The target is an ArsR family transcriptional regulator from Sphingomonadales.

Target sequence: MQGEQVWAVDALQALGHETRLTVFRMLVKAGPDGMMAGEIAQGCGVPPSTMSHHLANLERAGLATSERESRVIRYRADYAGMRSLLGFLMEDCCQGDPRLCADFSEITACKP

Starting minibinder sequence: SKQEAEDDAFVTRMHDQMVKGKEPPSREDTMRFVRIHRRSPRLLMKAVRMILGDAAPILLKKVF

Folding the sequences together gives this model.
């Protein structure tokens, strides 16, 4: 298994948990401001120590970043990490089938 | 086709495990998921929407 494939598998396994997937979706919807770790734990209804483990897992997998702000830690979705994951999954598509690039544009065209 | 139906069924089970499960899928299943989506752009976009829900368009606009 090549290094990018190993990392992609690890990233998908990090997302493959109901709590971590919920957290990742919350961070994406929060946008560039992200969320404080305490807000995330409260929103998911899990103890802070449990949430800290999940956030560390996501960060280790390249799906979240953290920043210390005085006495709190703020997490954000790692869009560079997700770009790498999706780019890896699309690599054969983009190289061999231009229609896949067009389908991608349709999905991002922001329909209600 | 029979292969497309089998791939669709697997992706559906995988999505349910990822969204509702308390343990990650096996590495073998995860590698199969990767193989299926690298060869099927239709299934990849379906998986992105199924896994990310209403976050999917937000994420896709940010990363692409």
């Amino acid at each position: 298994m090549q290094g990018e494939q190993v990392w992609a598998v690890d990233a998908l396994q990090a997302l493959g948990h109901e709590t971590r997937l919920t957290v990742f979706r919350m961070l994406v919807k929060a946008g560039p401001d992200g969320m404080m770790a305490g807000e995330i734990a409260q929103g998911c209804g899990v103890p802070p120590s449990t949430m800290s483990h999940h956030l560390a897992n996501l960060e280790r997998a390249g799906l979240a970043t953290s920043e210390r702000e005085s006495r709190v830690i703020r997490y954000r979705a790692d869009y560079a990490g997700m770009r790498s994951l999706l780019g890896f999954l699309m690599e054969d598509c983009c190289q061999g089938d231009p229609r896949l690039c067009a389908d991608f544009s349709e999905i991002t065209a922001c329909k209600p | 086709s029979k292969q497309e139906a089998e791939d669709d069924a697997f992706v559906t089970r995988m999505h349910d495990q990822m969204v509702k499960g308390k343990e990650p899928p096996s590495r073998e299943d995860t590698m199969r998921f990767v193989r299926i989506h690298r060869r099927s752009p239709r299934l990849l976009m379906k998986a992105v929407r199924m896994i990310l829900g209403d976050a999917a368009p937000i994420l896709l606009k940010k990363v692409f």

Every structure and effect described here is an unverified prediction from a structural model, not a measurement.

If we make P24W/P41D in the binder, do we lose affinity? Yes, predicted affinity falls. Binder P24 rests against target Q13, which tryptophan only brushes, while D41 keeps target C93 and trades L100 for C94 and C101. The binder also loses contacts with target L15, E18 and L21. Removing both rigid prolines may loosen its shape, and we keep the starting sequence as the parent.

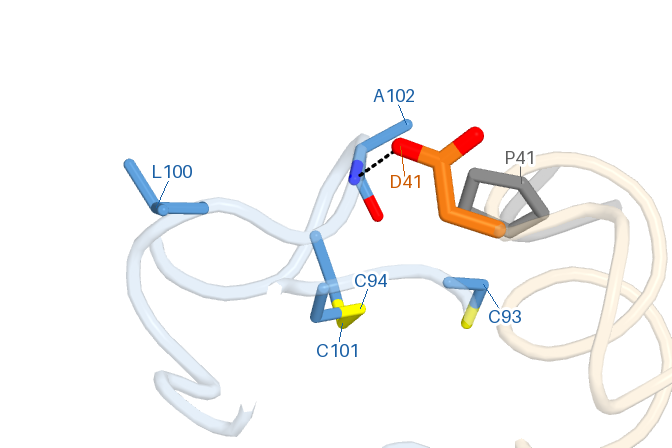
P41D beside target C93, C94, L100 and C101, with the old side chain gray, the new one orange and target residues blue. In every panel, a dashed line is a polar contact in that particular model; the description keeps to bonds found in a majority of the models.

What does P24E alone do to target engagement? Probably very little. The glutamate, in a binder loop, keeps the contact with target Q13 and adds a salt bridge to R20, while contacts fade elsewhere. Proline seems dispensable here, but an exposed ion pair may gain little over contact with water. The parent sequence stands.

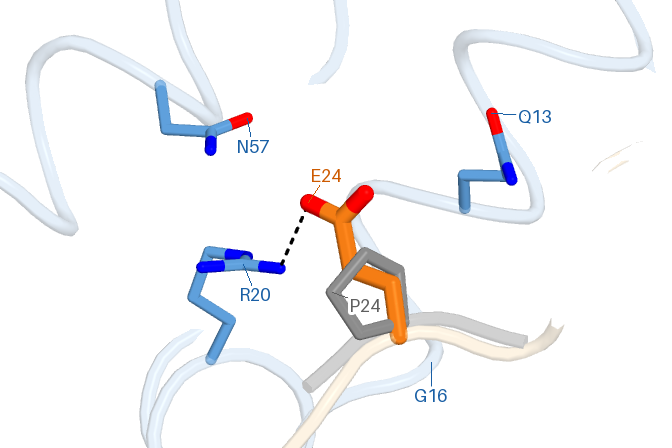
P24E with target Q13, G16 and R20.

Does R38F/P41K/L52K give better affinity than the parent sequence has? No, predicted affinity is far poorer, and the binder cannot be placed reliably. In the parent, binder R38 hydrogen-bonds to the target's F88 backbone and pairs with E91, which phenylalanine cannot do. Binder P41 and L52 meet nonpolar target residues, including L100 and F24, where lysine is probably unwelcome. Any of these replacements could be responsible.

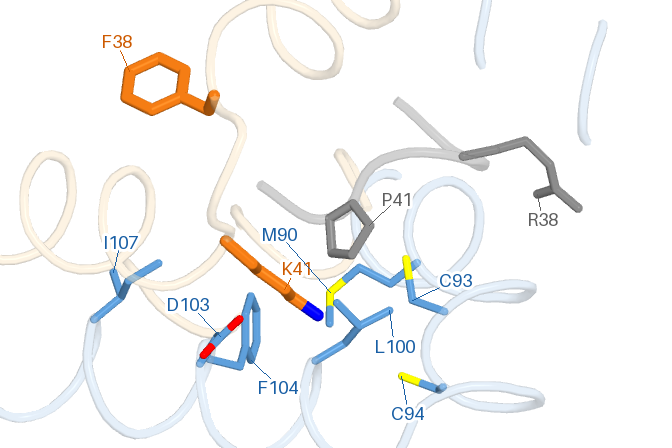
R38F and P41K laid onto the earlier design's pose, near target M90, C93, L100 and F104.

If we introduce F33S/G53F/L59M, should we expect the binder to improve? No, expect a steep decline, again without a trustworthy bound structure. In the parent, binder F33 covers target L12, L59 nestles among target F24, V28, Y79 and M82, and G53 lies in a loop. Losing an aromatic ring or a flexible glycine could upset the fold as well as the interface.

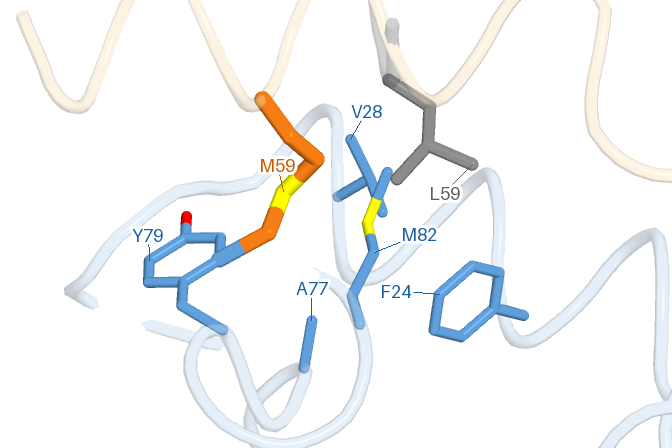
L59M among target F24, V28, Y79 and M82.

Is binding preserved in the I51L/V63I variant? It is predicted to be preserved and improved. Binder L51, in helix 3, retains the contact with target L21 and the backbone hydrogen bond to R25. In helix 4, the larger I63 shifts from target Y79 toward M82 while holding on to R83. A snugger nonpolar fit is plausible, though neither replacement can take sole credit. Both enter the parent sequence.

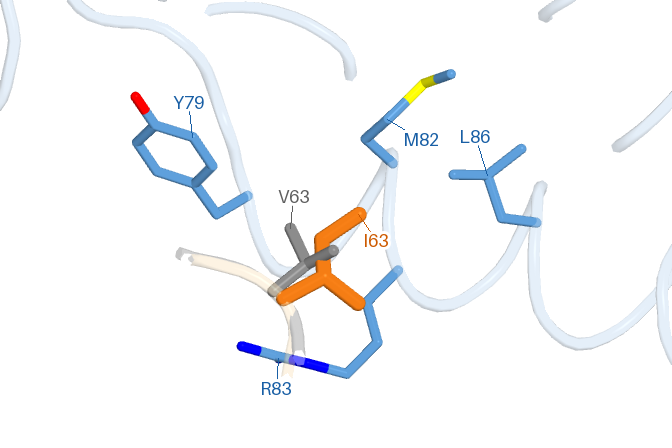
V63I with target Y79, M82, R83 and L86.

How does V19L alter the way the binder recognises the target? Modelled recognition improves. Both side chains reach from helix 1 to target L21, and binder R27 actually loses its hydrogen bond to target Q13. No new partner explains the gain, but the extra carbon may fill the space beside L21 better. We carry V19L forward.

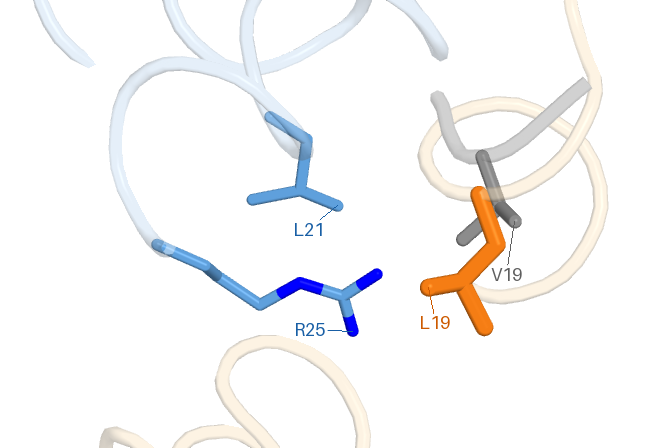
V19L beside target L21 and R25.

If we now make L19I, do we lose affinity? No, predicted affinity is about the same. Isoleucine touches target L21 just as leucine does, suggesting that size matters more here than branching. Leucine stays.

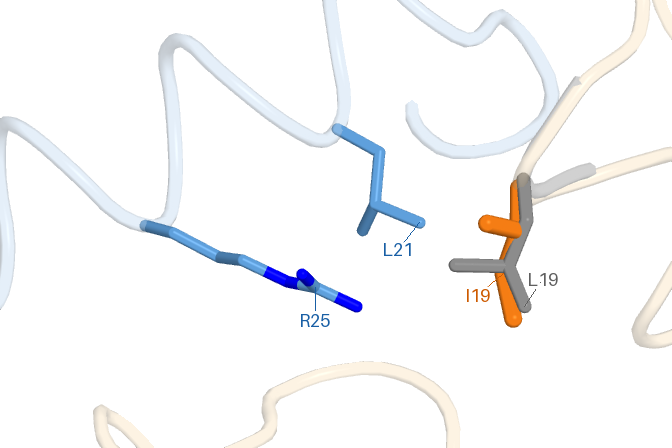
L19I beside target L21 and R25.

What consequence would you predict for target engagement from K22L/I63W? Probably weaker engagement. Binder L22 keeps the backbone hydrogen bond to target H17 but forfeits lysine's salt bridge to E18. In the current parent, I63 touches target Y79, M82 and R83, whereas tryptophan retains only M82. Nearby binder L59 and F64 also lose contacts, as though the ring pushes helix 4 aside.

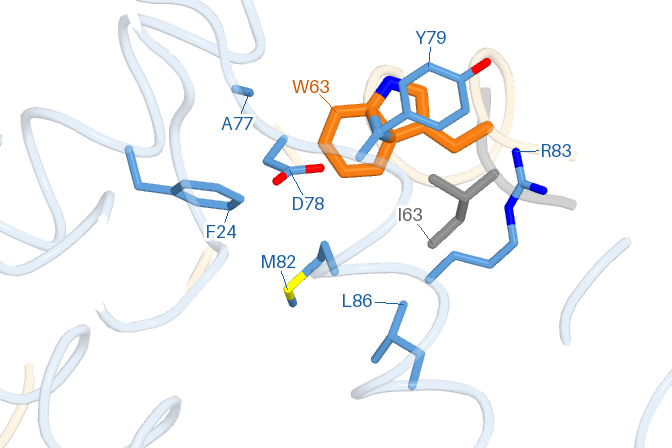
I63W with target Y79, M82, R83 and L86.

Does K22L/I58K bind more tightly than the parent sequence? No, it is expected to bind less tightly. The salt bridge to target E18 disappears again. Binder I58 lies against target V28 and K29, and its replacement keeps V28 and hydrogen-bonds to the K29 backbone, but brings positive charge near that lysine. The recurring loss of K22 is suggestive, although K22L is never tried alone.

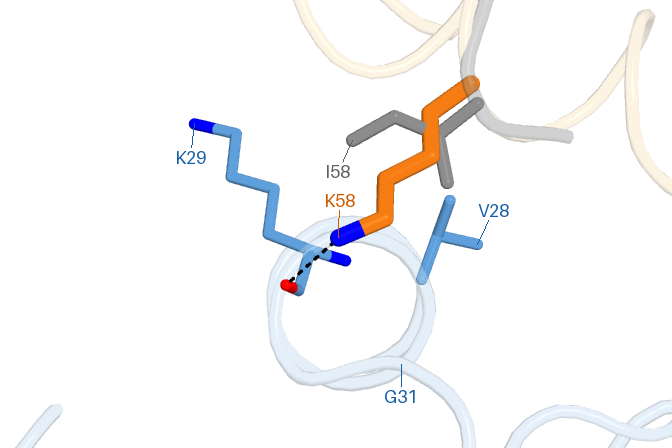
I58K near target V28, K29 and G31.

Should we expect improvement from L19F/L59F? No, expect a large decline. Binder F19 keeps target L21 and extends to R25, while F59 gives up target F24 for L86, and binder I63 loses target M82. One or both rings may be too bulky for sites that leucine fits, so reaching additional residues need not mean fitting better.

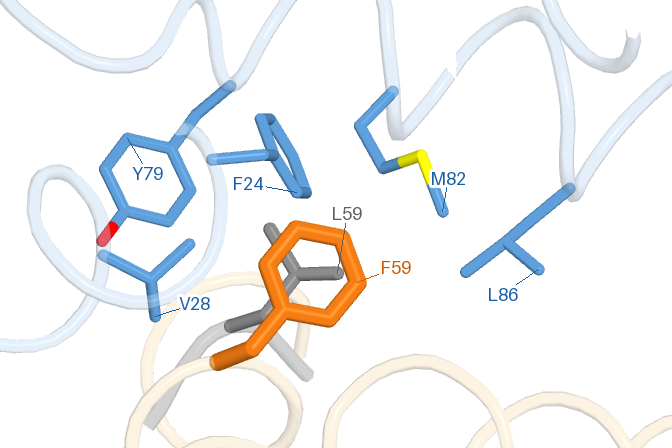
L59F among target F24, V28, Y79, M82 and L86.

Does binding survive intact in the E23R/A56K variant? No, predicted binding is reduced. Binder position 23 only skims target G16 and H17 with either side chain, and K56 loses alanine's faint contact with target I107. These small changes explain little, but the binder also loses contacts with target H17, L21 and I107 from other positions, so the effect may be indirect.

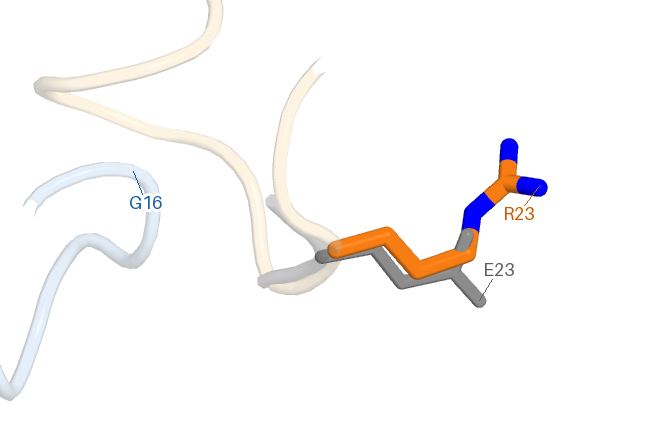
E23R near target G16.

How does D54Q affect recognition of the target? Recognition worsens in the model. Binder D54, in the loop before helix 4, forms a salt bridge with target K29, whereas neutral glutamine hardly reaches it. With only one replacement involved, this is our clearest reason to think that a particular charge pair matters.

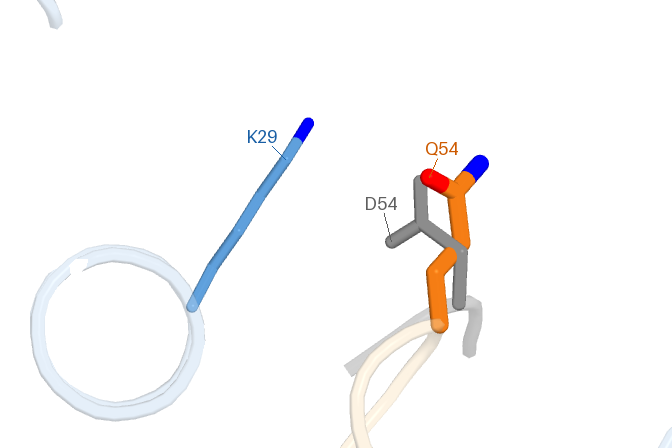
D54Q beside target K29.

If we make K22R/L51A/L52F, does affinity suffer? Yes, predicted affinity falls sharply. Binder R22 preserves lysine's interactions with target H17 and E18. A51, however, almost lets go of target L21 and loses the backbone hydrogen bond to R25, while F52 spreads beyond target F24 to L21, R25 and M82. A cavity beside an oversized neighbour could explain the decline.

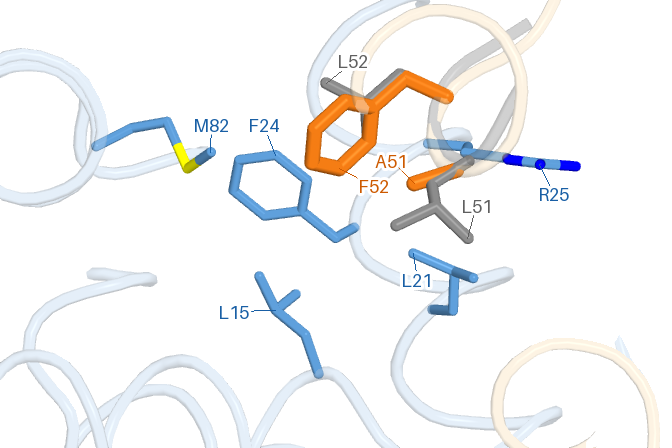
L52F and L51A with target L15, L21, F24, R25 and M82.

What should K20A/R27Y do to target engagement? Probably weaken it. Binder position 20 is only marginally in touch with target E18 either way. In helix 2, Y27 keeps arginine's contact with target V9 but cannot make its salt bridge to D10. That loss is the likelier cause, and new contacts from binder M31 to target Q5 and V9 evidently do not compensate.

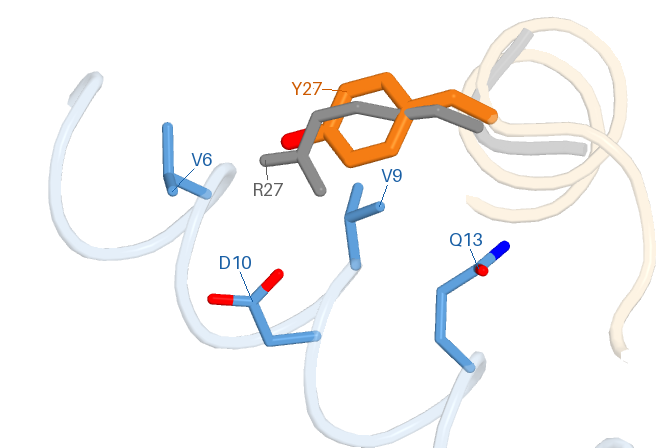
R27Y with target V6, V9, D10 and Q13.

Does E23R/R49N/L59I have better affinity than the parent sequence? No, its predicted affinity is poorer. Binder R23 remains peripheral, and I59 meets the same target residues as leucine. The shorter N49 largely withdraws from target I107, which arginine's long side chain lies against. That may be the cost, but E23R or the altered branching at position 59 could contribute.

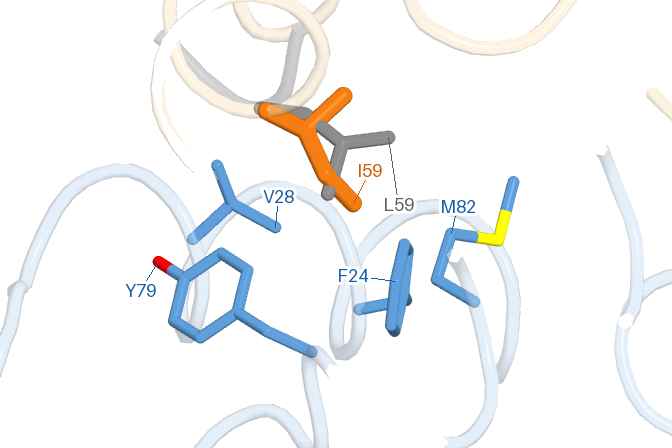
L59I among target F24, V28, Y79 and M82.

If we introduce M31R/V34I, should the binder improve? Yes, improvement is expected. Binder R31, like methionine, only grazes target Q5 and V9. Binder V34 touches target F88 and L89, and isoleucine keeps these while adding A8, V9 and L12. Better filling of this nonpolar patch by helix 2 is the likeliest explanation, and both replacements join the parent sequence.

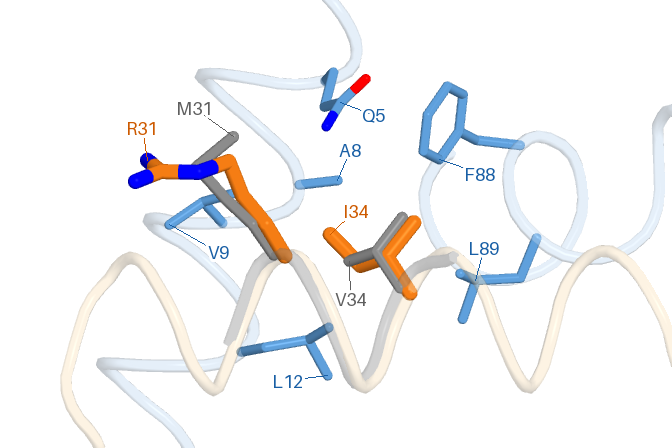
V34I and M31R with target Q5, A8, V9, L12, F88 and L89.

Is binding preserved in the H15A/D16R/H37L variant? Yes, and the model predicts that it improves. Binder positions 15 and 16 make no lasting target contact before or after. Binder H37 scarcely meets target L89, whereas leucine settles against it. That nonpolar pairing may drive the gain, though the other replacements could act through helix 1's stability or the binder's charge. We keep all three.

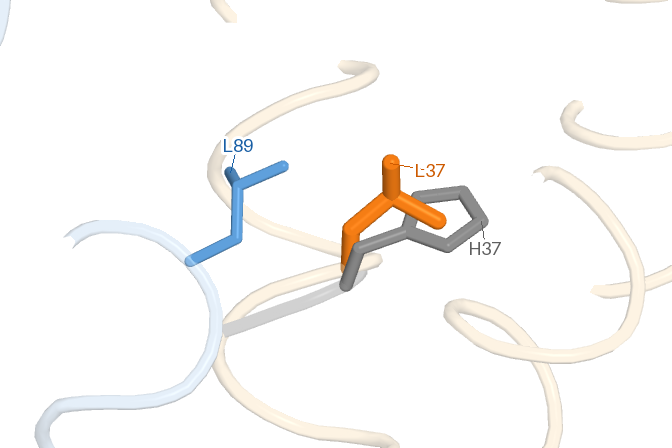
H37L beside target L89.

How does S26L/T30M change recognition of the target? Predicted recognition is essentially unchanged. Binder position 26 stays at the fringe of target Q13. Binder M30 keeps threonine's contacts with target V9 and L12 but trades a hydrogen bond to Q13 for simple contact, and binder I34 loses target F88. Gains and losses may cancel, and the parent sequence stands.

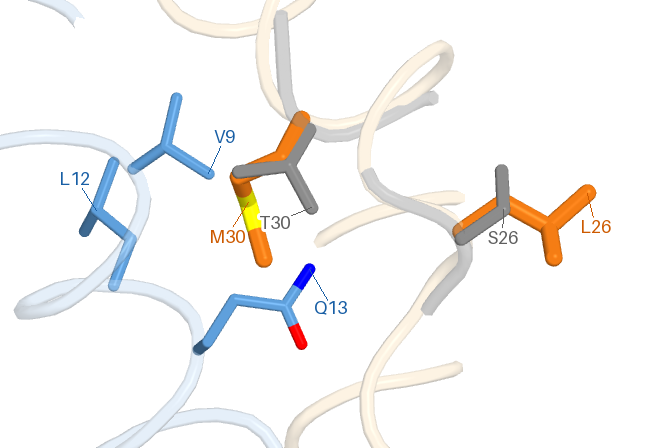
T30M and S26L with target V9, L12 and Q13.

The best design therefore carries H15A/D16R/V19L/M31R/V34I/H37L/I51L/V63I and is predicted to bind far better than the starting sequence.

Final sequence: SKQEAEDDAFVTRMARQMLKGKEPPSREDTRRFIRILRRSPRLLMKAVRMLLGDAAPILLKKIF

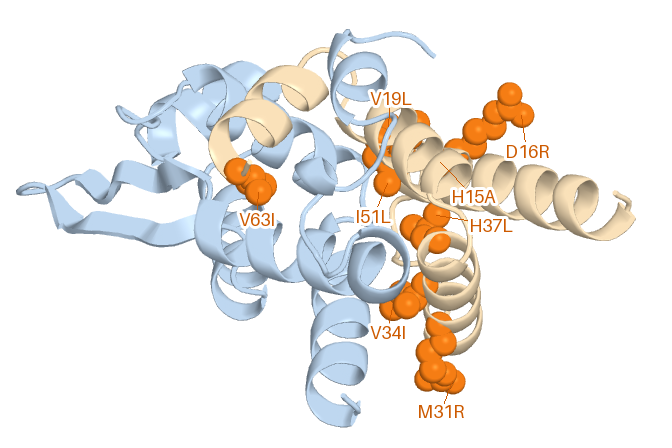
The whole final complex, with the target pale blue, the binder pale orange and side chains that differ from the start shown as orange spheres.

What, then, does this target want from a binder? The predictions favor medium-sized aliphatic side chains on its nonpolar surfaces. Binder position 19 suits leucine or isoleucine against target L21, alongside binder L51. Binder I34 and L37 cover the patch around target L12, F88 and L89, while binder L52, L59 and I63 line the surface formed by target F24, V28, Y79 and M82.

Around these contacts, the predictions favor complementary charges: most clearly binder D54 opposite target K29, and more tentatively binder K22, R27 and R38 opposite target E18, D10 and E91. Binder positions 24, 26 and 30 show some tolerance. The predictions argue against removing those salt bridges, shrinking position 51, putting lysine at 52 or 58, or placing aromatic rings at 19, 52, 59 or 63, though most of these warnings come from variants with several replacements.